# Fitting a Helical Minibinder to a Clostridial PIN Domain

The surface covered by this binder was a largely helical face of a nucleotide-binding PIN domain protein from Clostridia. Isoleucine, leucine, valine and alanine side chains formed a nonpolar patch there, bordered by charged residues and loops. The binder, 75 residues long, laid two helices across it.

Target sequence: MRLSGKIAVDANVILSALIGGKAIRVFIEAKELKFVTTDRAVGEVREYIPVLAKRKSLSRNVMEAVFSLLELEVVEKEAYLQHVPTALELIGRRDPDDADLVALALALNCPVWTNDNDLVELKEIKTLTTAEILCLVDSWENG

Starting binder sequence: MSEDERRDRRRLRQLKVALGLAQDALGEAIADGPEKNRVEVRHIQIIIRVIVRQLPRMEKRIERRARERAARGEE

Predicted complex (target, then binder):
């Protein structure tokens, strides 16, 4: 067992799972991971569910059921607030919504699950892509 | 019961609820027209397959942890 503990997830990864992308396997099958996220990410997911359901001709009710199935710990902003200025400097942005995930990862000293190339290139945080996590999940199932 | 066991039981309930909702949605999409709803039907089928794969794994994990707790004399 090589990967356990908390992993920070962004809204795009959550949305990918809701539309049937490979991310859903990670959320459901990765028993050793505890997925954490921010209020901002959850709010973004809730905002985009109806938009994606309409645009992609998917069932909104199924997307909402999958979202409720995802075991997510929403970490209160007070736990990572002091890391937000550092996160903004690292990502070169001033939008707190985009920085909250990085600040959370710094506060918890945990990796970020993301497919965003800008985050993957950061040297100050550890990142894992969906493909990388799936390789680990598949090794657990075969081991 | 440990926190891990409570989490596993909650997750099993959540998986069963999500499966039921997905199965109902699938039936509705097929009844309304499976060809015109082809994208939605495929989406729901993918979700169902992932859930169905995990249910017996979760049940076995819960049973194993319950046996281990009983062997230790805990509730």
């Amino acid at each position: 067992m090589r990967l356990s503990g908390k992993i920070a997830v962004d809204a795009n990864v959550i949305l990918s799972a809701l539309i049937g992308g490979k991310a859903i396997r990670v959320f459901i099958e990765a028993k050793e991971l505890k997925f954490v996220t921010t209020d901002r990410a959850v709010g973004e997911v809730r905002e985009y569910i109806p938009v994606l359901a309409k645009r992609k001709s998917l069932s909104r009710n199924v997307m909402e059921a999958v979202f409720s199935l995802l075991e997510l710990e929403v970490v209160e902003k007070e736990a990572y607030l002091q890391h937000v200025p550092t996160a903004l400097e690292l990502i070169g942005r001033r939008d707190p919504d985009d920085a909250d995930l990085v600040a959370l990862a710094l506060a918890l000293n945990c990796p970020v699950w993301t497919n965003d190339n800008d985050l993957v290139e950061l040297k100050e945080i550890k990142t894992l892509t969906t493909a990388e996590i799936l390789c680990l999940v598949d090794s657990w199932e075969n081991g | 019961m440990s926190e891990d066991e409570r989490r596993d039981r909650r997750r099993l309930r959540q998986l069963k609820v999500a499966l039921g909702l997905a199965q109902d949605a699938l039936g509705e999409a097929i009844a309304d027209g499976p060809e015109k709803n082809r994208v939605e039907v495929r989406h729901i089928q993918i979700i169902i397959r992932v859930i169905v794969r995990q249910l017996p794994r979760m049940e076995k994990r819960i049973e194993r942890r319950a046996r281990e707790r009983a062997a230790r004399g805990e509730e």

In each round, one mutation was made in the parent sequence, meaning the best design up to that point, and the variant was compared with that parent. Nothing was measured: the structures were predicted, and every effect on binding was a computational judgment drawn from how a model rated the interface.

## The nonpolar patch and its border

Round 1 introduced R11N in the binder's first helix. Arg11 had formed hydrogen bonds to the backbone of target Phe27 and Leu69, along with a salt bridge to target Glu71. The modelled interface deteriorated, and the parent sequence was kept. The variant could not be placed on the target with confidence, so its contacts were unknown. Asparagine was probably too short to cover the surface that arginine had reached.

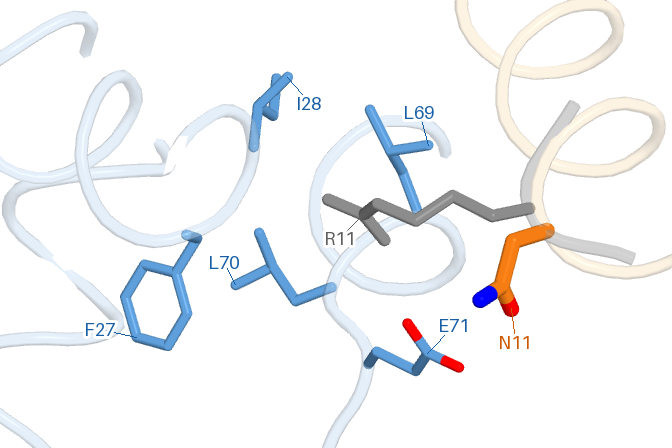
R11N laid onto the parent's pose near target Phe27, Leu69 and Glu71, with the old side chain in gray, the new one in orange and target residues in blue. These views use one predicted model apiece and draw its polar contacts as dashes; a bond that most other predictions lack is treated as absent in the text.

One helical turn along, binder Leu15 rested against target Ile28 and Leu69, and round 2 removed its side chain with L15G. This was predicted to be severely damaging, and it was discarded. Again no reliable binding geometry emerged. Glycine offers no side chain for packing and tends to destabilize helices, and either effect could have contributed.

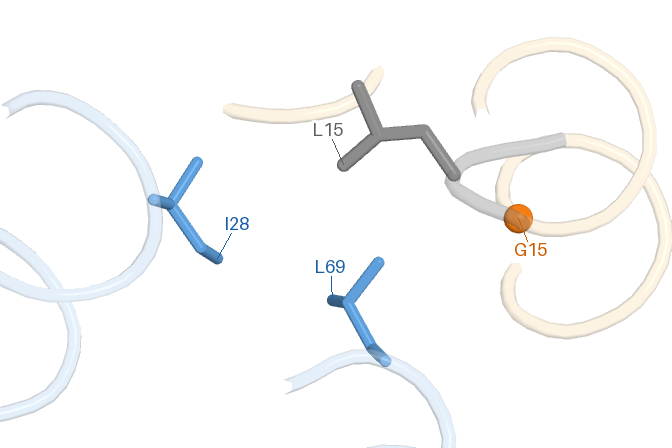
L15G superimposed on the parent's pose, beside target Ile28 and Leu69.

Round 3 made I47V in the second helix, where Ile47 lay against target Val62 and Val66. Predicted affinity increased greatly, and the variant became the parent sequence. Val47 kept the same partners. Elsewhere, binder Leu21 gained contact with target Asn61 and Val62, while binder Arg11 lost its hydrogen bond to target Phe27. Valine retains isoleucine's branched, nonpolar character with one carbon fewer, which may have let the binder settle more comfortably against the target helix.

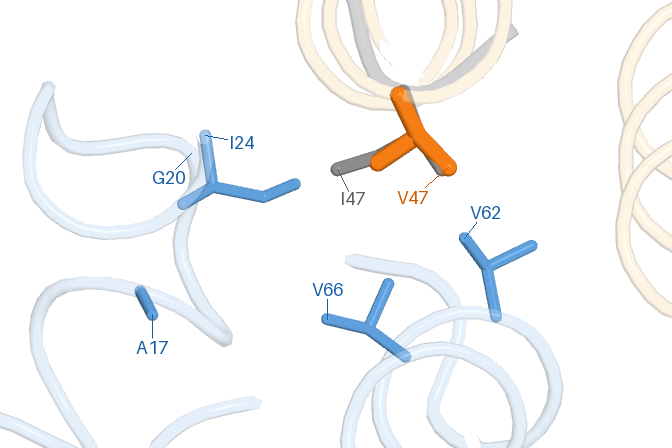
I47V among target Ile24, Val62 and Val66.

## Along the edges of the patch

Farther along the second helix, binder Arg57 formed salt bridges with target Glu29 and Glu141. Round 4 tested R57M. The modelled interaction got weaker, so arginine stayed. Met57 leaned on target Lys31 instead, and binder Leu21 lost contact with target Ala65. Although binder Arg53 and Arg61 no longer sat near like charges, that relief apparently did not offset the lost ion pairs or the altered packing in this parent.

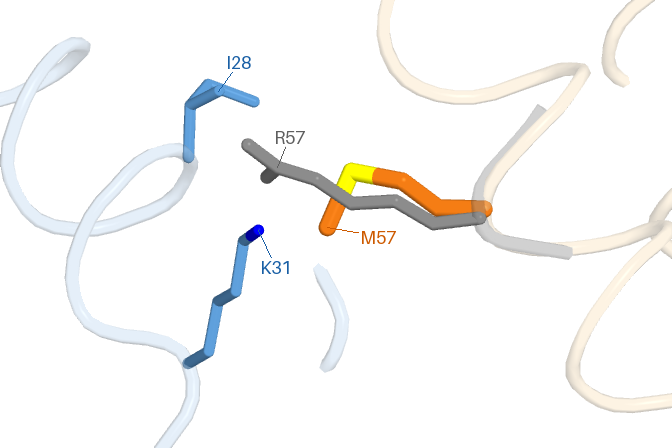
R57M near target Ile28 and Lys31, with the parent binder laid onto the variant's pose.

Round 5 brought L21I to the first helix, where Leu21 touched target Asn61, Val62 and Ala65. The modelled interface improved, and Ile21 joined Val47 in the parent sequence. Of those partners, isoleucine retained only Ala65, so more extensive contact could not explain the gain. Its shape, which branches closer to the backbone, may simply have suited the space beside the small alanine.

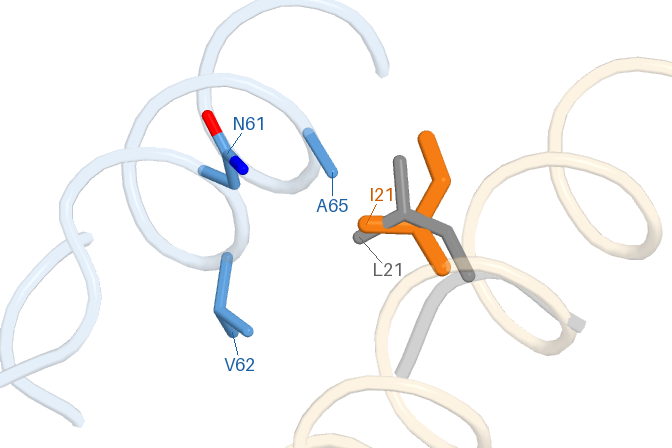
L21I facing target Asn61, Val62 and Ala65.

Binder Ala18, also in the first helix, only grazed target Ala65 and Leu69. Round 6 enlarged it with A18V. Predicted affinity was essentially unchanged, and alanine was retained. Valine made fuller contact with both target residues, which suggested that there was room for a larger group but little reward for filling it.

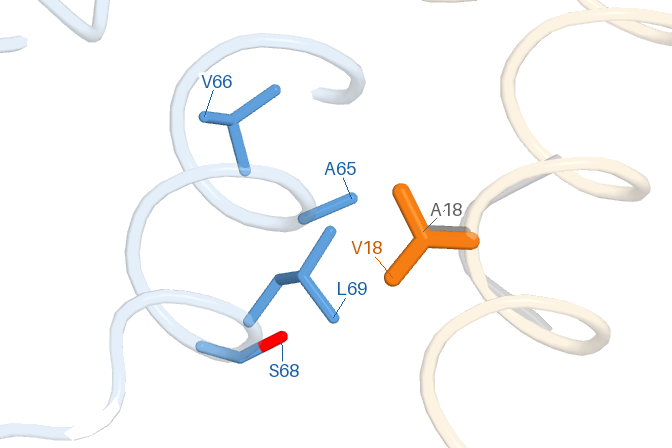
A18V beside target Ala65 and Leu69.

## The loop around target Leu58

Round 7 tested H43W in the second helix. His43 had made a hydrogen bond to the backbone of target Leu18 while nestling among target Ile19, Leu58 and Val62. The modelled interface deteriorated sharply, and the mutation was dropped. Tryptophan preserved those interactions and also reached target Ser59 and Met63. Binder Ile21 and Glu40 gained contacts too, although binder Arg57 lost its salt bridge to target Glu29. The contacts alone did not explain so large a loss, but the bulky indole ring may have forced a less favorable fit.

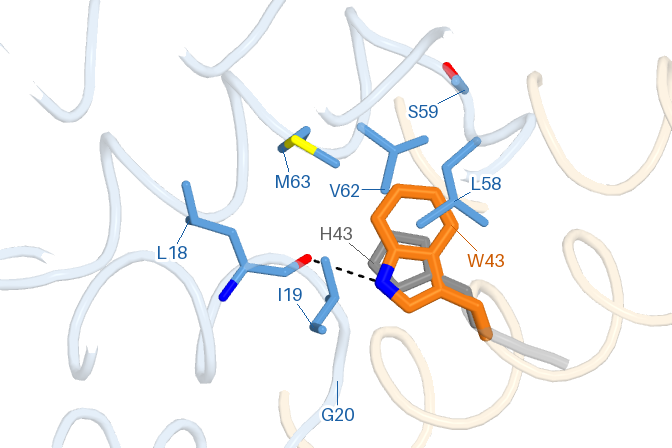
H43W surrounded by target Leu18, Ile19, Leu58, Ser59, Val62 and Met63.

A turn earlier in that helix, binder Glu40 brushed the target loop at Ser57, Leu58 and Ser59. The mutation in round 8, E40M, was predicted to be tolerated without benefit, and the parent sequence stood. Methionine lay against Leu58 and Ser59. At this presumably exposed edge, extra nonpolar contact seemed to be worth little.

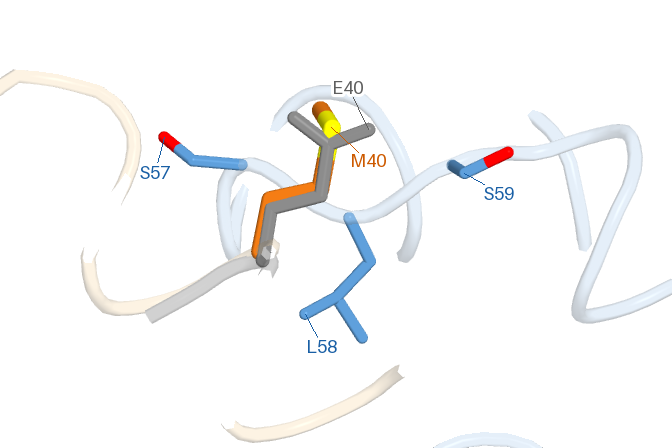
E40M next to target Ser57, Leu58 and Ser59.

Round 9 replaced the same loosely engaged glutamate through E40L. Predicted affinity decreased, so Glu40 remained. Like methionine, leucine met target Leu58 and Ser59, but binder His43 now lost contact with target Val62. Whether that small rearrangement had any bearing on the decline could not be told from this comparison.

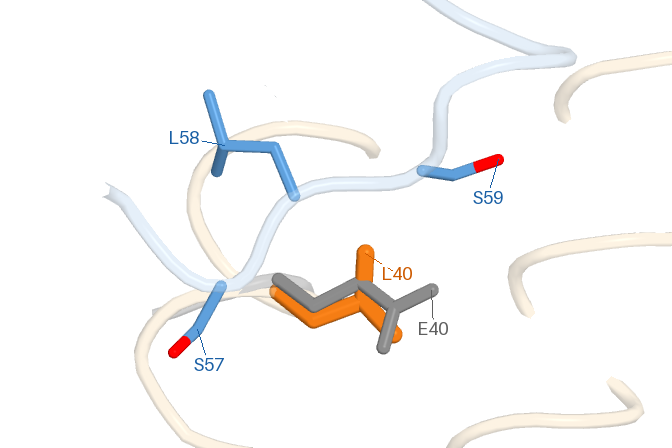
E40L alongside target Ser57, Leu58 and Ser59.

## From target Val62 across to Glu29

In round 10, V47D placed an acid where binder Val47 had sat against target Val62 and Val66. The modelled interaction became far weaker, and valine was kept. No trustworthy arrangement of the complex was obtained. Aspartate is close to valine in size, so the likely problem was the cost of stripping water from a charged group on a nonpolar surface.

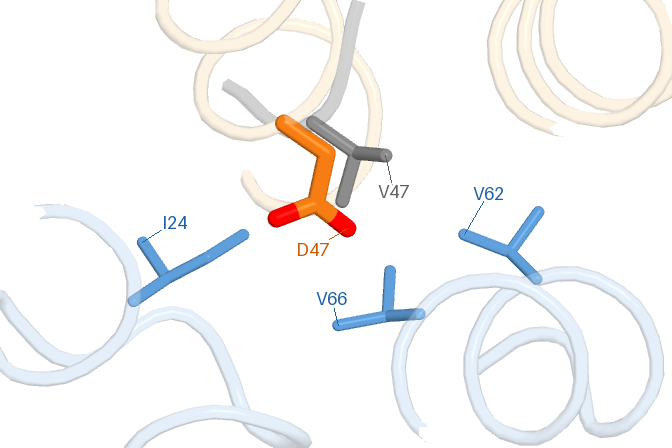
V47D with target Ile24, Val62 and Val66.

Binder Arg53, in the second helix, paired with target Glu29 while lying near the positive charge of target Arg25. Round 11 reversed its charge with R53E. Predicted affinity decreased steeply, and the variant was set aside. Glu53 formed no salt bridge to Arg25 and instead sat close to Glu29, which also lost its pairing with binder Arg57. Binder Glu40 picked up contact with target Leu58. Turning an attraction to Glu29 into a repulsion was the most plausible cause of the loss.

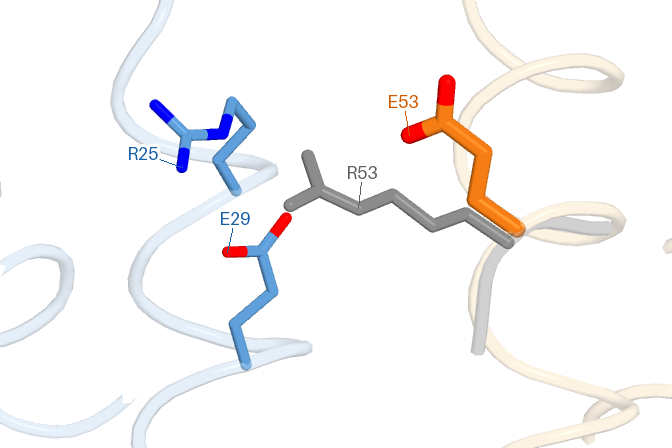
R53E near target Arg25 and Glu29.

Round 12 changed the neighboring binder residue with Q54R. Glutamine had rested on target Ile28 and Glu29. The mutation was predicted to be damaging and was not carried forward. Arg54 still touched Ile28 and made a hydrogen bond to its backbone, but it left Glu29, and the salt bridge from binder Arg57 to that glutamate disappeared. Another long, positive side chain between binder Arg53 and Arg57 may have crowded the site.

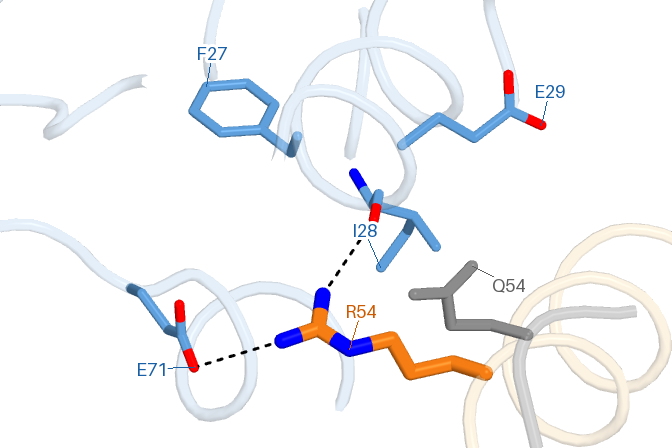
Q54R beside target Phe27, Ile28 and Glu29.

Round 13 applied R57M to the parent sequence containing Ile21, in which Arg57 paired with target Glu29 but no longer with Glu141. This time the modelled interface held steady, and the parent was retained. Met57 found no consistent partner, while binder Gln54 gained a hydrogen bond to target Lys31. The contrast with round 4 suggested that arginine had less to lose in this setting, or that the new hydrogen bond compensated.

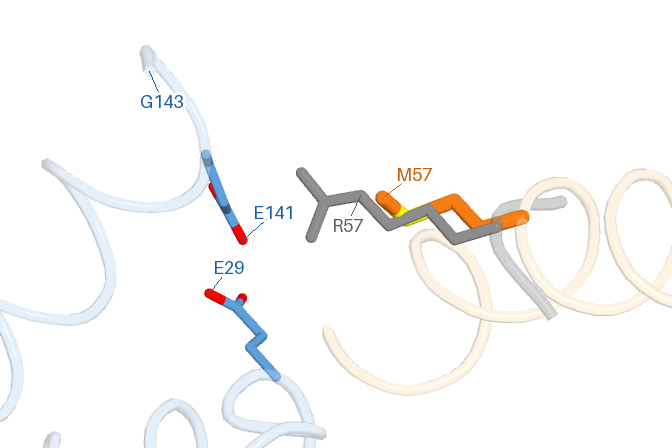
R57M with target Glu29, Glu141 and Gly143.

## Target Leu69 and the surrounding rim

In the first helix, binder Leu15 now touched only target Leu69. Round 14 introduced L15M, and the modelled interaction got weaker, leaving leucine in place. Methionine kept the Leu69 contact, and binder Arg57 lost its salt bridge to target Glu29, although round 13 had shown that such a loss could be absorbed. Taken with the glycine variant, the result suggested a need for leucine's compact, branched bulk, which a flexible methionine supplied less well.

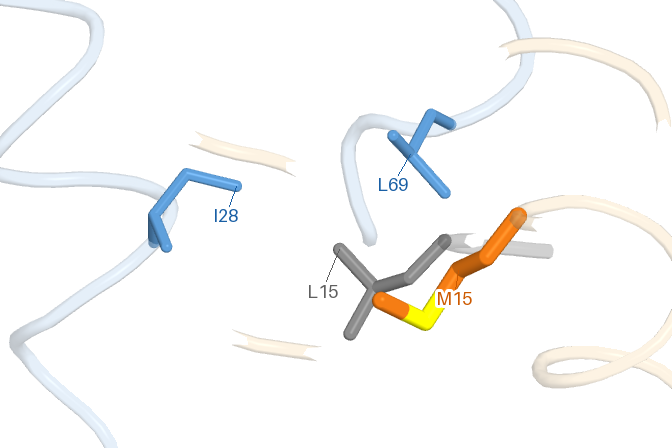
L15M facing target Ile28 and Leu69.

Round 15 tested R57K at the binder arginine that paired with target Glu29. Predicted affinity stayed about level, and the parent sequence was unchanged. Lysine turned to target Glu141, lying against it and forming a salt bridge. One acidic partner had apparently been traded for another of similar value.

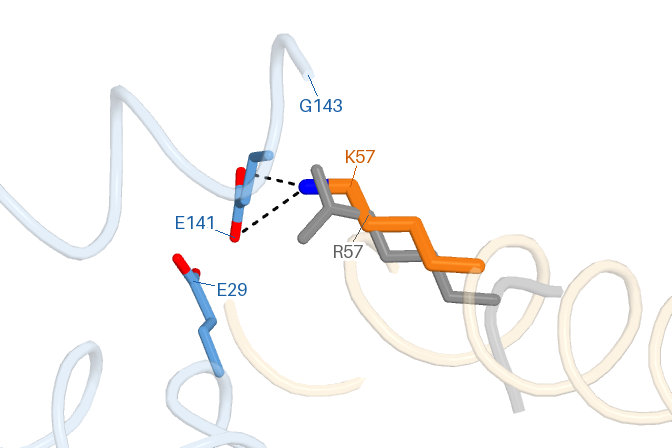
R57K near target Glu29 and Glu141.

In round 16, R11F replaced the first-helix arginine that bonded to the backbone of target Phe27 and Leu69 and formed an ion pair with target Glu71. The mutation was predicted to be advantageous, and it entered the parent sequence. Phe11 gave up those polar bonds and packed among target Ile28, Lys31, Leu69 and Glu71. In the second helix, binder Met58 gained contact with target Lys31, and binder Arg61 formed a salt bridge with target Glu32. The ring probably covered the edge of the nonpolar patch and the hydrocarbon stems of nearby charged residues. Together with the asparagine variant, this suggested that reach and packing mattered more here than charge.

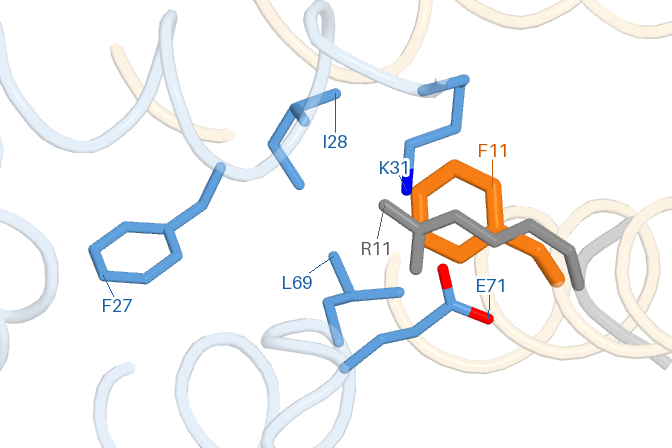
R11F among target Phe27, Ile28, Lys31, Leu69 and Glu71.

Round 17 made E40L in the parent carrying Phe11, where binder Glu40 touched target Ser59. The modelled interaction was about as strong as before, and glutamate was kept. Leucine again contacted target Leu58 and Ser59, and binder His43 again parted from target Val62. Because the same changes had accompanied a decline in round 9, they did not explain the different outcomes.

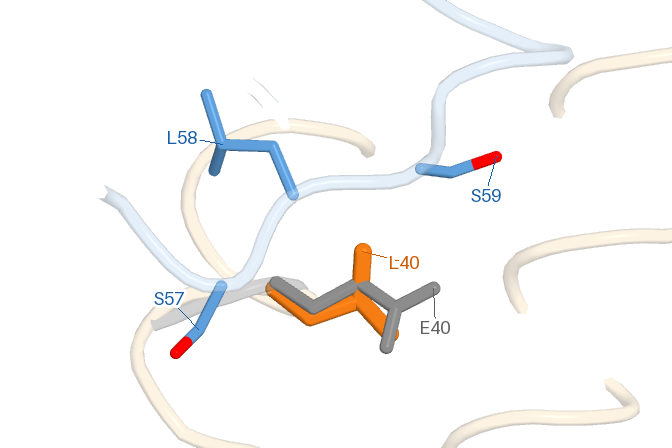
E40L shown with target Ser57, Leu58 and Ser59.

## The interface as a whole

The best design combined I47V, L21I and R11F. Its interface was predicted with confidence and was greatly improved, in the model, over that of the starting binder.

Final binder sequence: MSEDERRDRRFLRQLKVALGIAQDALGEAIADGPEKNRVEVRHIQIVIRVIVRQLPRMEKRIERRARERAARGEE

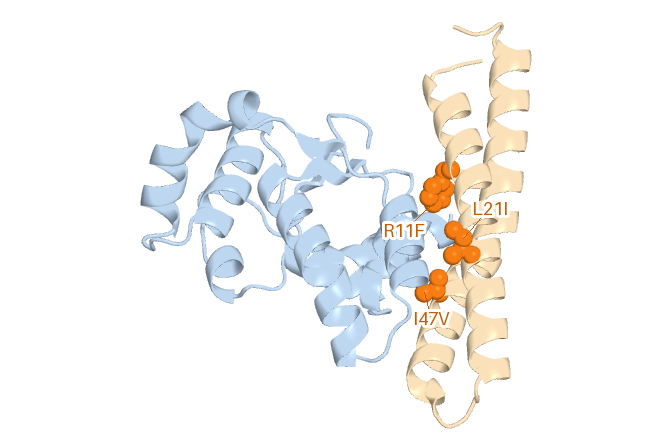
The final complex, with the target in pale blue, the binder in pale orange and the side chains that differ from the start as orange spheres.

The predictions favored well-fitted nonpolar side chains over the target's central patch. On the binder, that meant phenylalanine at position 11 and leucine at 15 near target Leu69, isoleucine at 21 against target Ala65, and valine at 47 against target Val62 and Val66. Binder Ile44, Val50 and Ile51 completed this surface but were never varied.

Around the patch, the predictions favored keeping binder His43 against the backbone of target Leu18, and binder Arg53 and Gln54 near target Glu29. Binder positions 18, 40 and 57 were more permissive, although no replacement there helped and the effects at 40 and 57 depended on the parent sequence.

The changes most strongly disfavored were glycine at binder position 15, tryptophan at 43, and an acid at 47 or 53. Asparagine at 11, methionine at 15 and arginine at 54 carried smaller predicted penalties. Across this surface, the models favored side chains of suitable shape and charge over those that merely touched more of the target.